# Nanobody substitutions against a pyridoxamine 5'-phosphate oxidase N-terminal domain protein

The target is a pyridoxamine 5'-phosphate oxidase N-terminal domain-containing protein from Actinomycetota.

Target sequence: MTEADIARAILDENSFMTLATADASGTPWACPVWFATEDYHTLYWVSPPSARHSRNLAARPTVSIVVFDSTVRPNEGQAVYLMATAAQVPEADLERELAVYSRVSVRAGLGEWGLERVSGDARLRLYRATVTEHYILDPESPVETRIPVSP

Starting nanobody, numbered sequentially along the chain: QVQLQESGGGLVQAGGSLRLSCAASGTLYNILSSGWYRQAPGKEREFVATIYRNGRTEYADSVKGRFTISRDNAKNTVYLQMNSLKPEDTAVYYCAVKAELAPGSPFSRRYWGQGTQVTVSS

The two are predicted to dock like this:
């Protein structure tokens, strides 16, 4: 398996990602969210705009993300680390980008998502992270070292 | 309680074919991947093939072009078609399935079968 294959496997085998956000003063906040992706470069989730991670992203759109399987033995761990910019999906893109989220949701057995669930008076909105950097743990290193990958 | 059962192993001459099956009993939620691993005597267990929820497949370099993974979602069954078998393919083959512990759970688990012996004679 190539390094890119390793990153794709982790992103395909784990349904949740942990968002590392910060408020305007730099106070960190971590939040796991269920996510969807088809291209490994744009990741989607739904959240209330009032959630702390949503408010943090409105003030500071830069986010760090980790995806990993916590059920493996300590010396068998692998992870994908992402640097991204995140925002609520603007209305102009919403129908198209919601279709991606909806397809992944259906594949997961969780149901379809229509515009009524993420717009107007709905409690939730669709968010996207646009990834600028992907990393994995170097499979050849005896110490934890992150290496860049291009999935 | 989830249990995986492999079948289809056995003895085959080099150049021959076998089809492995892995059936799940019990309730599996949101299967994320299904795959096959193998372990030869005195060696570590190694990756063979995986099929992901989105339909993408991956193969070890040693089996590409000879082995094909597929699944039947209605039966919760994953298959490994093994063609052009070589003596170095001799191993115990294990099925592995990763699935969520409950619908929409942030927690998942990889389940393993008991293994089926494949022996390829020269």
């Amino acid at each position: 398996m190539t390094e890119a294959d390793i990153a794709r496997a982790i992103l395909d085998e784990n349904s949740f990602m942990t968002l590392a956000t910060a408020d305007a003063s730099g106070t960190p906040w971590a939040c796991p969210v269920w996510f969807a992706t088809e291209d490994y470069h744009t990741l989607y989730w739904v959240s209330p705009p009032s959630a702390r991670h949503s408010r943090n992203l409105a003030a500071r759109p830069t986010v760090s993300i980790v995806v990993f399987d916590s059920t493996v033995r300590p010396n068998e761990g692998q992870a994908v680390y992402l640097m991204a910019t995140a925002a609520q999906v603007p209305e102009a893109d919403l129908e198209r980008e919601l279709a991606v989220y909806s397809r992944v949701s259906v594949r997961a057995g969780l149901g379809e998502w229509g515009l009524e669930r993420v717009s107007g008076d709905a409690r939730l909105r669709l968010y996207r992270a646009t990834v600028t950097e992907h990393y994995i743990l170097d499979p050849e290193s005896p110490v934890e070292t992150r290496i860049p990958v291009s999935p | 309680q989830v249990q995986l059962q492999e079948s289809g192993g056995g003895l085959v001459q080099a150049g021959g074919s076998l089809r492995l099956s892995c059936a799940a009993s019990g309730t599996l939620y949101n299967i994320l991947s299904s795959g096959w691993y193998r372990q030869a005597p005195g060696k570590e267990r190694e990756f063979v093939a995986t099929i992901y929820r989105n339909g993408r497949t991956e193969y070890a370099d040693s089996v590409k072009g000879r082995f094909t993974i597929s699944r039947d979602n209605a039966k919760n069954t994953v298959y490994l078609q093994m063609n052009s078998l070589k003596p170095e393919d001799t191993a115990v083959y294990y099925c592995a399935v990763k699935a969520e512990l409950a619908p929409g759970s942030p927690f998942s688990r990889r389940y393993w079968g008991q293994g089926t012996q494949v022996t390829v004679s020269s």

All structures and binding effects here are computed rather than measured, and the predictions may be mistaken.

## 1. Arg56Ser

Replacing Arg56 in the nanobody's CDR2 with serine gives a variant that is far inferior by the score. In the starting design, the arginine forms a salt bridge with target Asp12, hydrogen-bonds to target Tyr40 and lies against target Arg8 despite their shared positive charge. With serine, the model finds no reliable binding position. A short, neutral side chain probably cannot reach these partners, and it offers Asp12 no countercharge. The starting design remains the baseline.

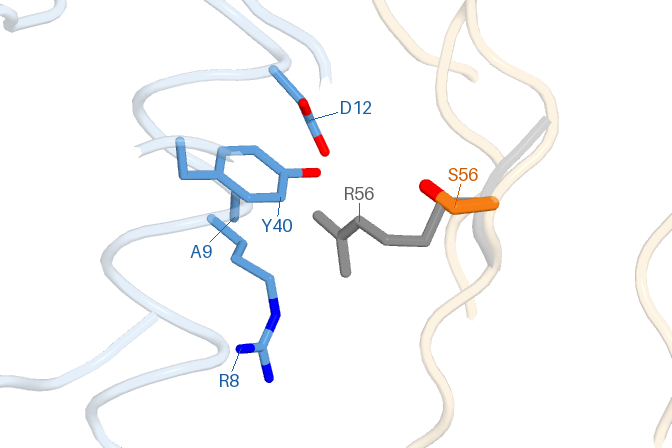
Arg56Ser laid onto the baseline pose, with the old side chain in gray, the new one in orange and target Arg8, Ala9, Asp12 and Tyr40 in blue. Dashes in these pictures mark polar contacts in a single prediction; the discussion ignores those that don't recur across predictions.

## 2. Ser108Gln

The modelled interface deteriorates sharply when CDR3 Ser108 becomes glutamine. The serine only grazes Thr71 in a target loop, yet the variant cannot be placed on the target with confidence. Losing so light a contact hardly explains the result. The longer side chain may crowd the interface or disturb the shape of CDR3. Serine stays.

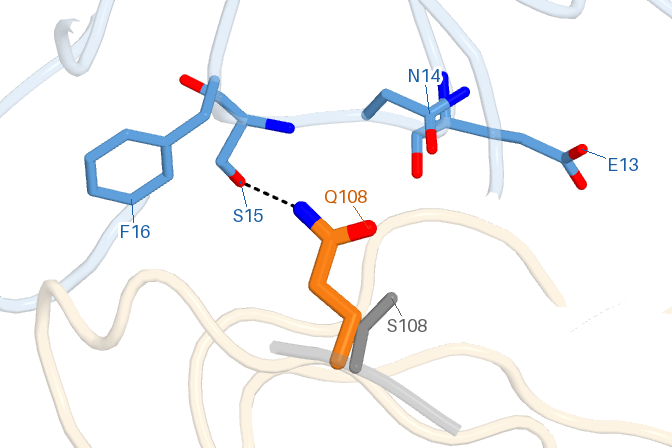
Ser108Gln, shown with target Glu13, Asn14, Ser15 and Phe16.

## 3. Asn54Asp

Asn54Asp, in CDR2, is far inferior to the baseline by the score. The asparagine hydrogen-bonds to target Asp12, whereas the aspartate variant has no dependable pose. The two side chains are almost the same shape, which points to chemistry as the likely cause. An amide can donate a hydrogen bond to Asp12, while a carboxylate cannot and would repel it. The substitution is dropped.

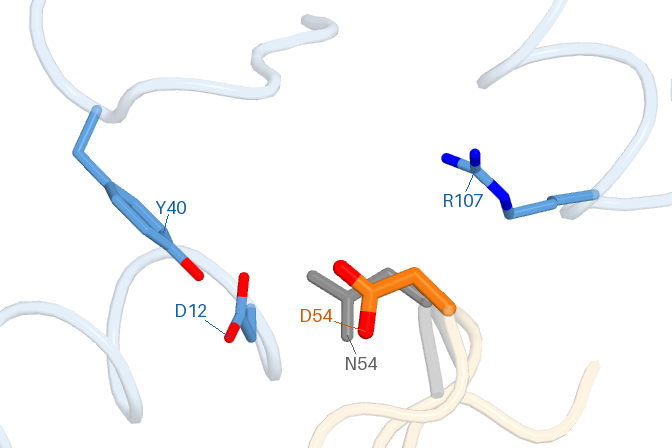
Asn54Asp laid onto the baseline pose, near target Asp12, Tyr40 and Arg107.

## 4. Ser105Leu

With leucine in place of CDR3 Ser105, the modelled interface deteriorates. Both residues merely brush Phe16 on a target strand, so the added hydrophobic bulk brings no real packing. Elsewhere, nanobody Arg53 loses its contact with target Ala108. That distant change may reflect a small shift in how the nanobody sits, but the local contacts give no clear cause. The baseline is unchanged.

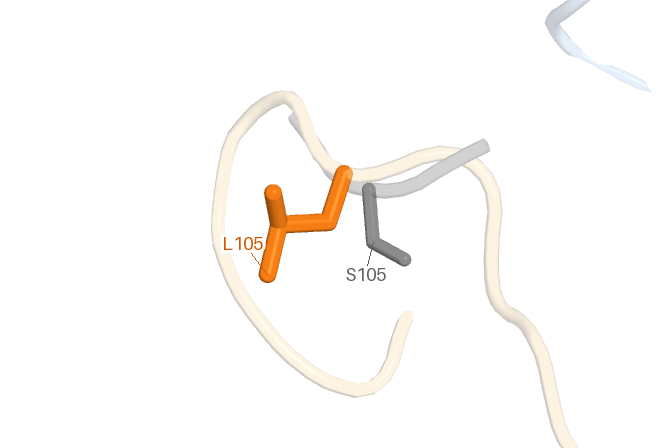
Ser105Leu, with no target residue close enough to be drawn.

## 5. Glu58Asp

Shortening Glu58 to aspartate in CDR2 makes the variant superior by the score. The glutamate rests against Asp5 on the target's N-terminal helix, bringing negative charges together. Aspartate is still near Asp5, but it no longer presses against it and contacts target Met1 instead. The shorter side chain plausibly eases an unfavorable encounter, although the like-charge pairing persists. This variant becomes the baseline.

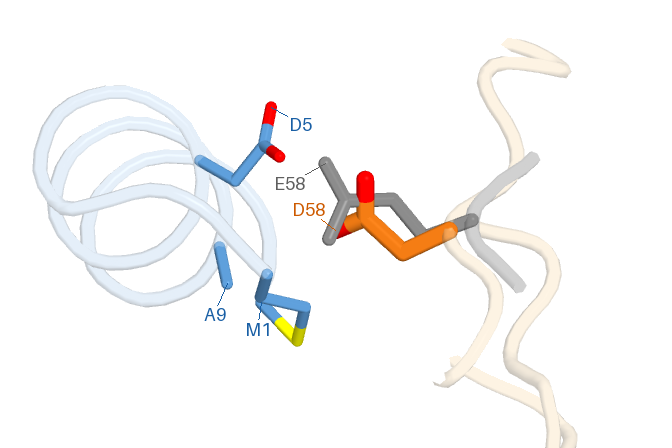
Glu58Asp, shown with target Met1, Asp5 and Ala9.

## 6. Arg53Tyr

Tyrosine at CDR2 position 53 makes the modelled interface deteriorate greatly. The baseline's Arg53 lies against Arg107 and Ala108 on another target helix, without a salt bridge. The tyrosine variant yields no trustworthy pose. A broad, rigid ring may be hard to fit where the flexible arginine chain can bend aside. The baseline keeps Glu58Asp as its only substitution.

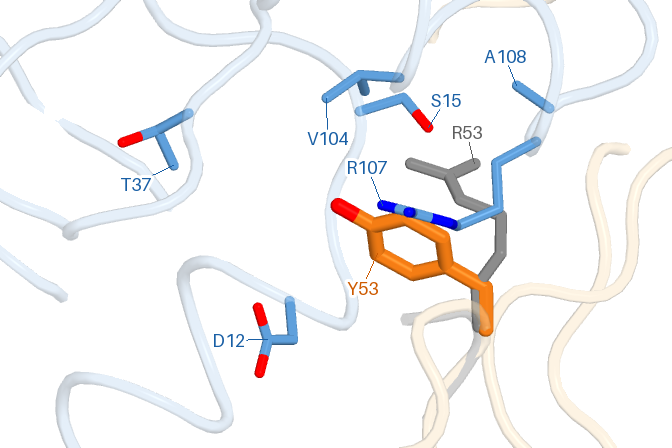
Arg53Tyr laid onto the baseline pose, among target Asp12, Ser15, Thr37, Val104, Arg107 and Ala108.

## 7. Arg110Leu

The variant carrying Arg110Leu in CDR3 is far inferior by the score. Arginine forms a salt bridge with target Glu13, while leucine makes no consistent contact with the target. Nanobody Lys98 also loses its hydrogen bond to target Asn14. Removing the positive charge probably leaves Glu13 less well compensated and loosens the neighboring polar network. Arg110 is retained.

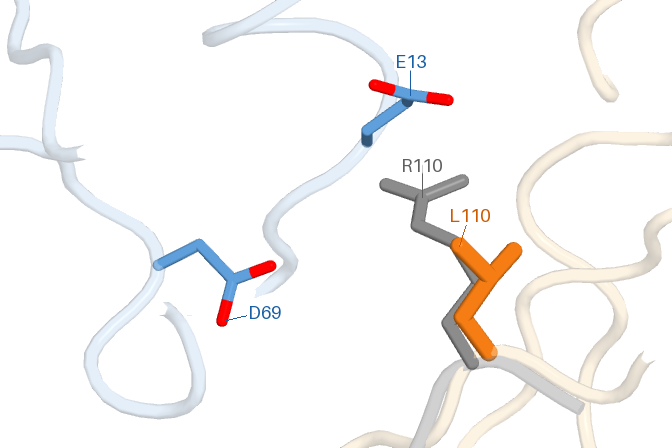
Arg110Leu, shown with target Glu13 and Asp69.

## 8. Glu100Asp

The modelled interface improves when CDR3 Glu100 is shortened to aspartate. Glutamate hydrogen-bonds to Ser15 in a target loop, whereas aspartate only just reaches that residue. The contacts alone do not explain why giving up a hydrogen bond should help. Perhaps the shorter side chain suits the CDR3 conformation, or holds its negative charge farther from an acidic target surface. The baseline now carries Glu58Asp and Glu100Asp.

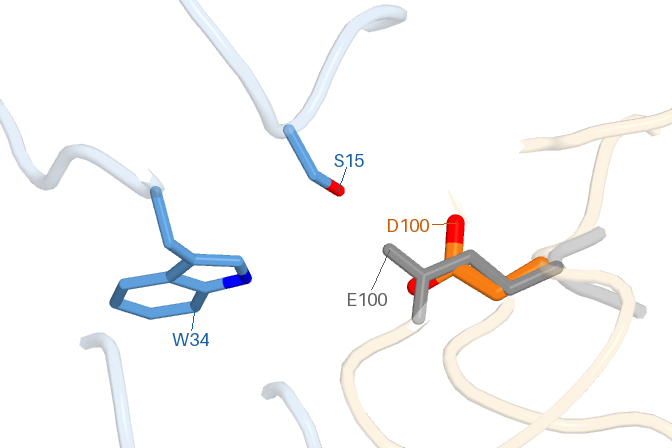
Glu100Asp, shown with target Ser15 and Trp34.

## 9. Arg56Trp

Arg56Trp, in CDR2, is inferior to the new baseline by the score. Here the arginine lies against target Arg8 and forms its salt bridge with Asp12. Tryptophan spreads over target Asp5, Arg8 and Ala9 and hydrogen-bonds to Asp12 and Tyr40, but it cannot supply the charge pairing.

Other nanobody residues change partners too. Arg53 leaves target Arg107, settles against Asp12 and hydrogen-bonds to the backbone of Leu11 and Asp12. Phe47 loses target Met1, and Lys98 loses its hydrogen bond to target Asn14. The indole's wider coverage apparently fails to make up for the missing salt bridge and this rearrangement, and the variant is set aside.

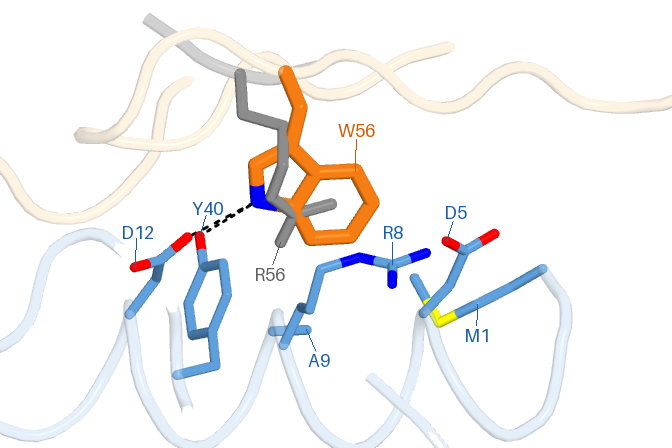
Arg56Trp, shown with target Met1, Asp5, Arg8, Ala9, Asp12 and Tyr40.

## 10. Arg56Tyr

With tyrosine at the same CDR2 position, the modelled interface deteriorates severely. The arginine's contacts with target Arg8 and Asp12 give way to an uncertain pose. Like serine and tryptophan, tyrosine lacks a positive charge for Asp12. Tryptophan may have compensated in part through its larger surface and ring NH, which a phenol does not reproduce. Arg56 stays in the baseline.

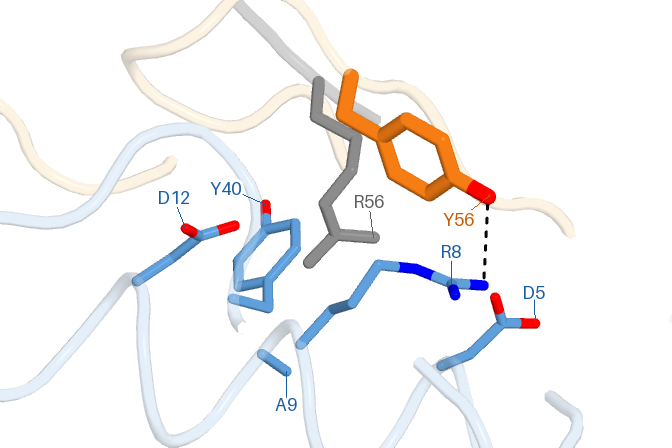
Arg56Tyr, shown with target Asp5, Arg8, Ala9, Asp12 and Tyr40.

## 11. Tyr52Arg

Exchanging CDR2 Tyr52 for arginine leaves the variant far inferior by the score. The tyrosine covers target Ala9, Asp12 and Glu13, which lie along one face of the N-terminal helix. With arginine, the model does not settle on a convincing complex. Although a positive charge might seem suited to those acidic residues, the flat ring probably provides a fit against the helix that a flexible chain cannot match. Tyr52 is kept.

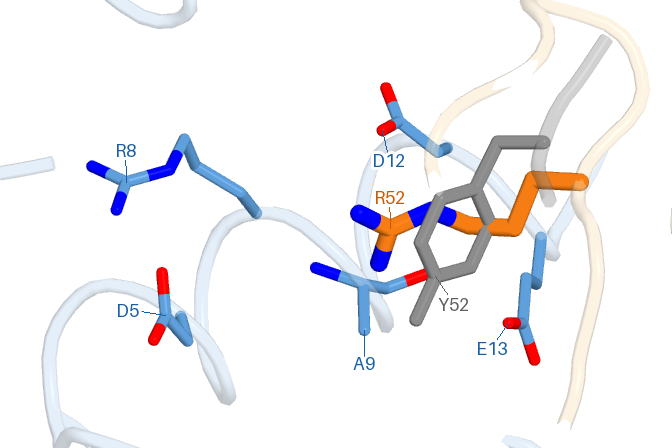
Tyr52Arg, shown with target Asp5, Arg8, Ala9, Asp12 and Glu13.

## 12. Arg53Ser

Serine in place of CDR2 Arg53 is superior by the score. In the current baseline the arginine lies against target Arg107, and serine preserves that contact. It likely helps by removing bulk and a positive charge from beside another arginine. Tyrosine also removed the charge but fared much worse, so small size seems to matter. Arg53Ser joins Glu58Asp and Glu100Asp in the baseline.

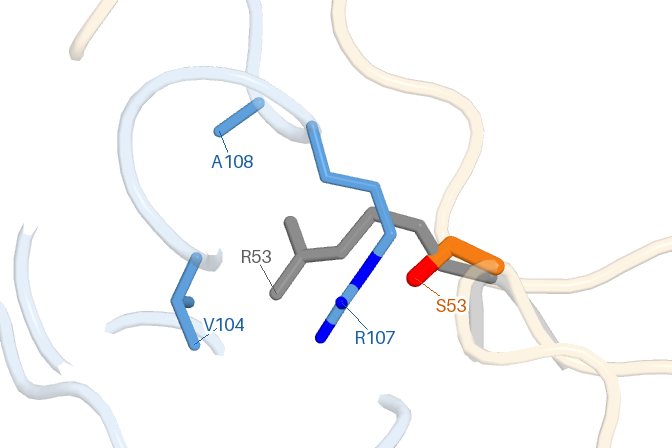
Arg53Ser, shown with target Val104, Arg107 and Ala108.

## 13. Leu32Asp

The modelled interface deteriorates markedly when CDR1 Leu32 becomes aspartate. Leucine rests against target Glu13, and the variant has no well-defined placement. The substitution removes a nonpolar surface and puts a carboxylate beside an acidic residue. Either effect could be responsible, and this variant does not separate them. It is not carried forward.

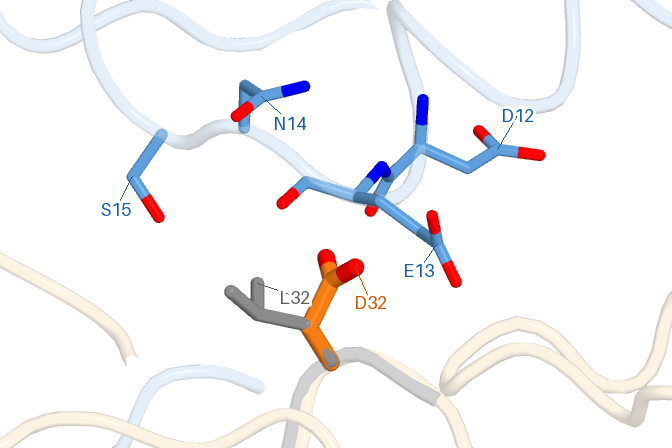
Leu32Asp laid onto the baseline pose, near target Asp12, Glu13, Asn14 and Ser15.

## 14. Leu32Gly

Glycine at that CDR1 position is also far inferior by the score. The leucine's packing against target Glu13 is removed, and again no credible pose emerges. Because glycine adds no charge, repulsion cannot account for both results. The simplest inference is that leucine's nonpolar bulk is needed, to fill the interface or to support CDR1, although glycine may also make the loop more flexible. Leu32 remains.

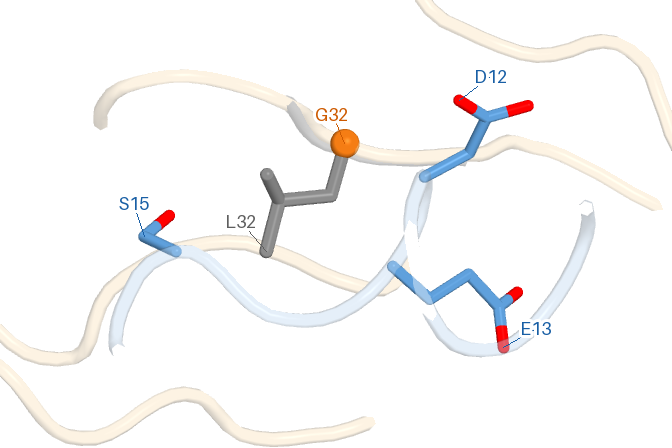
Leu32Gly laid onto the baseline pose, near target Asp12, Glu13 and Ser15.

## 15. Arg56Val

Arg56Val in CDR2 causes a large deterioration of the modelled interface. In this baseline, arginine contacts target Arg8, pairs with Asp12 and hydrogen-bonds to Tyr40. Valine is short and nonpolar, and the model cannot position the variant reliably. Small, branched and aromatic replacements have all fallen short, which suggests that arginine's reach and charge outweigh any repulsion from target Arg8. The baseline stands.

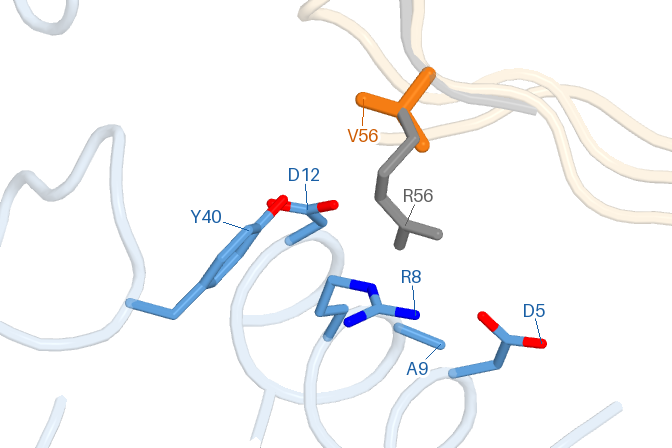
Arg56Val laid onto the baseline pose, near target Asp5, Arg8, Ala9, Asp12 and Tyr40.

## 16. Ser105Asp

By the score, aspartate at CDR3 position 105 is far inferior to serine. The faint contact with target Phe16 is the same before and after, so the contacts leave the result unexplained. Since leucine was also unfavorable, serine may suit the loop's conformation beside nanobody Pro106, which lies against Phe16. An added negative charge could carry a further cost near this acidic target. Ser105 is retained.

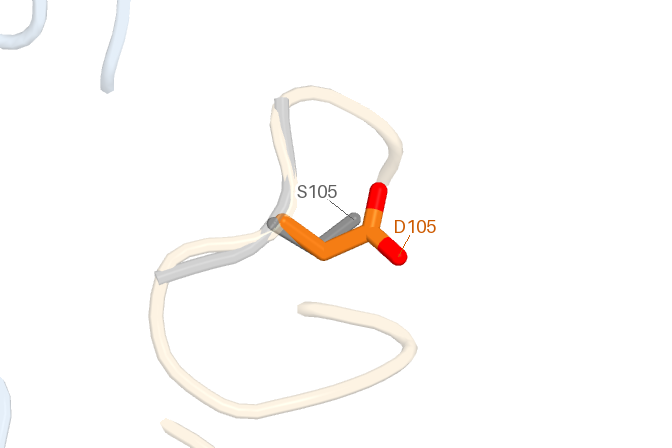
Ser105Asp, with no target residue near enough to be shown.

## 17. Ser108Arg

When CDR3 Ser108 becomes arginine, the modelled interface deteriorates substantially. Serine grazes target Thr71, while arginine skims Glu13, Asn14, Ser15 and Thr71 without engaging any of them firmly. It forms no salt bridge with Glu13. Together with the glutamine result, this suggests that the position accommodates long side chains poorly, whether neutral or charged. The baseline keeps its serine.

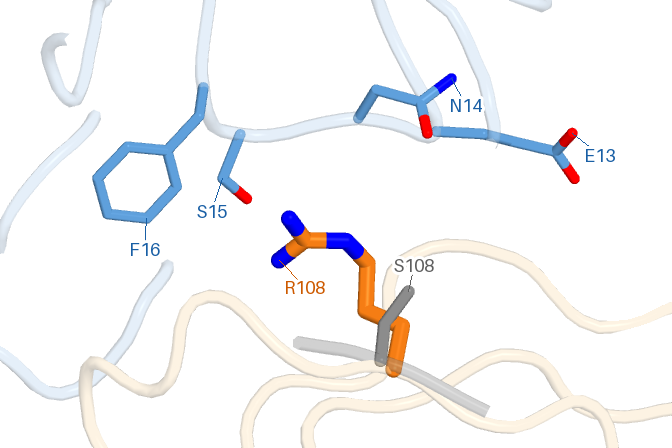
Ser108Arg, shown with target Glu13, Asn14, Ser15 and Phe16.

## 18. Asp100Glu

Returning CDR3 Asp100 to glutamate produces a variant far inferior by the score. The slight contact with target Ser15 becomes a hydrogen bond again, so the contacts still do not explain the outcome. The preference for aspartate nevertheless holds with either arginine or serine at nanobody position 53. An additional hydrogen bond evidently need not mean stronger predicted binding. Asp100 stays.

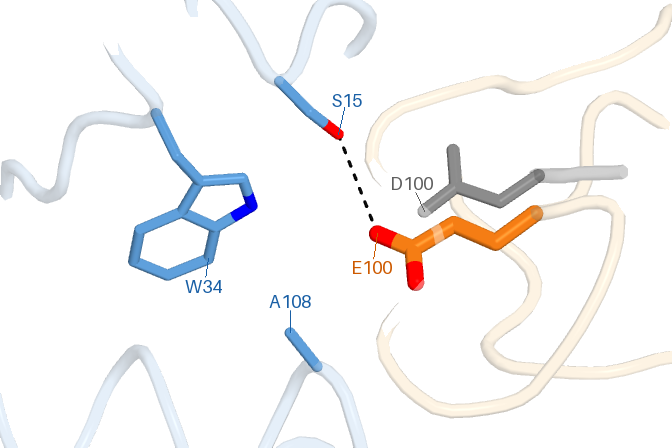
Asp100Glu, shown with target Ser15, Trp34 and Ala108.

## The resulting design

The best design is the variant from step 12, carrying Arg53Ser, Glu58Asp and Glu100Asp. It is far superior to the starting nanobody by the score, and its interface is predicted with confidence.

Final sequence: QVQLQESGGGLVQAGGSLRLSCAASGTLYNILSSGWYRQAPGKEREFVATIYSNGRTDYADSVKGRFTISRDNAKNTVYLQMNSLKPEDTAVYYCAVKADLAPGSPFSRRYWGQGTQVTVSS

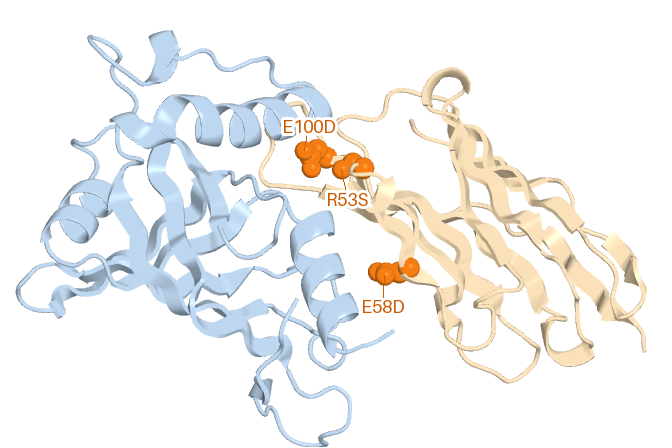
The whole final complex, with the target in pale blue, the nanobody in pale orange and the side chains that differ from the start as orange spheres.

## What the target wants from a binder

The predictions favor a binder built around Asp12 and Glu13 on the target's N-terminal helix. Asp12 is served by a long cation at nanobody position 56 and a neutral hydrogen-bond donor at 54, and the final Arg56 and Asn54 both also bond to target Tyr40. Glu13 is served by a salt bridge from Arg110 and nonpolar bulk from Leu32, while the ring of Tyr52 spans both acidic residues.

Other nanobody contacts persist but are untested by substitution. Ser33 hydrogen-bonds to target Glu13, and Lys98 links the Glu13 backbone, Asn14 and Asp69. Asn30, framework Phe47 and Pro106 lie against target Ala108, Met1 and Phe16, respectively.

Around this core, the predictions favor short side chains: serine at 53 beside target Arg107, aspartate over glutamate at 58 and 100, and the original serines at 105 and 108. They disfavor removing the salt bridges, placing acids against Asp12 or Glu13, giving up the packing at 32 or 52, and adding bulk where it only skims the target.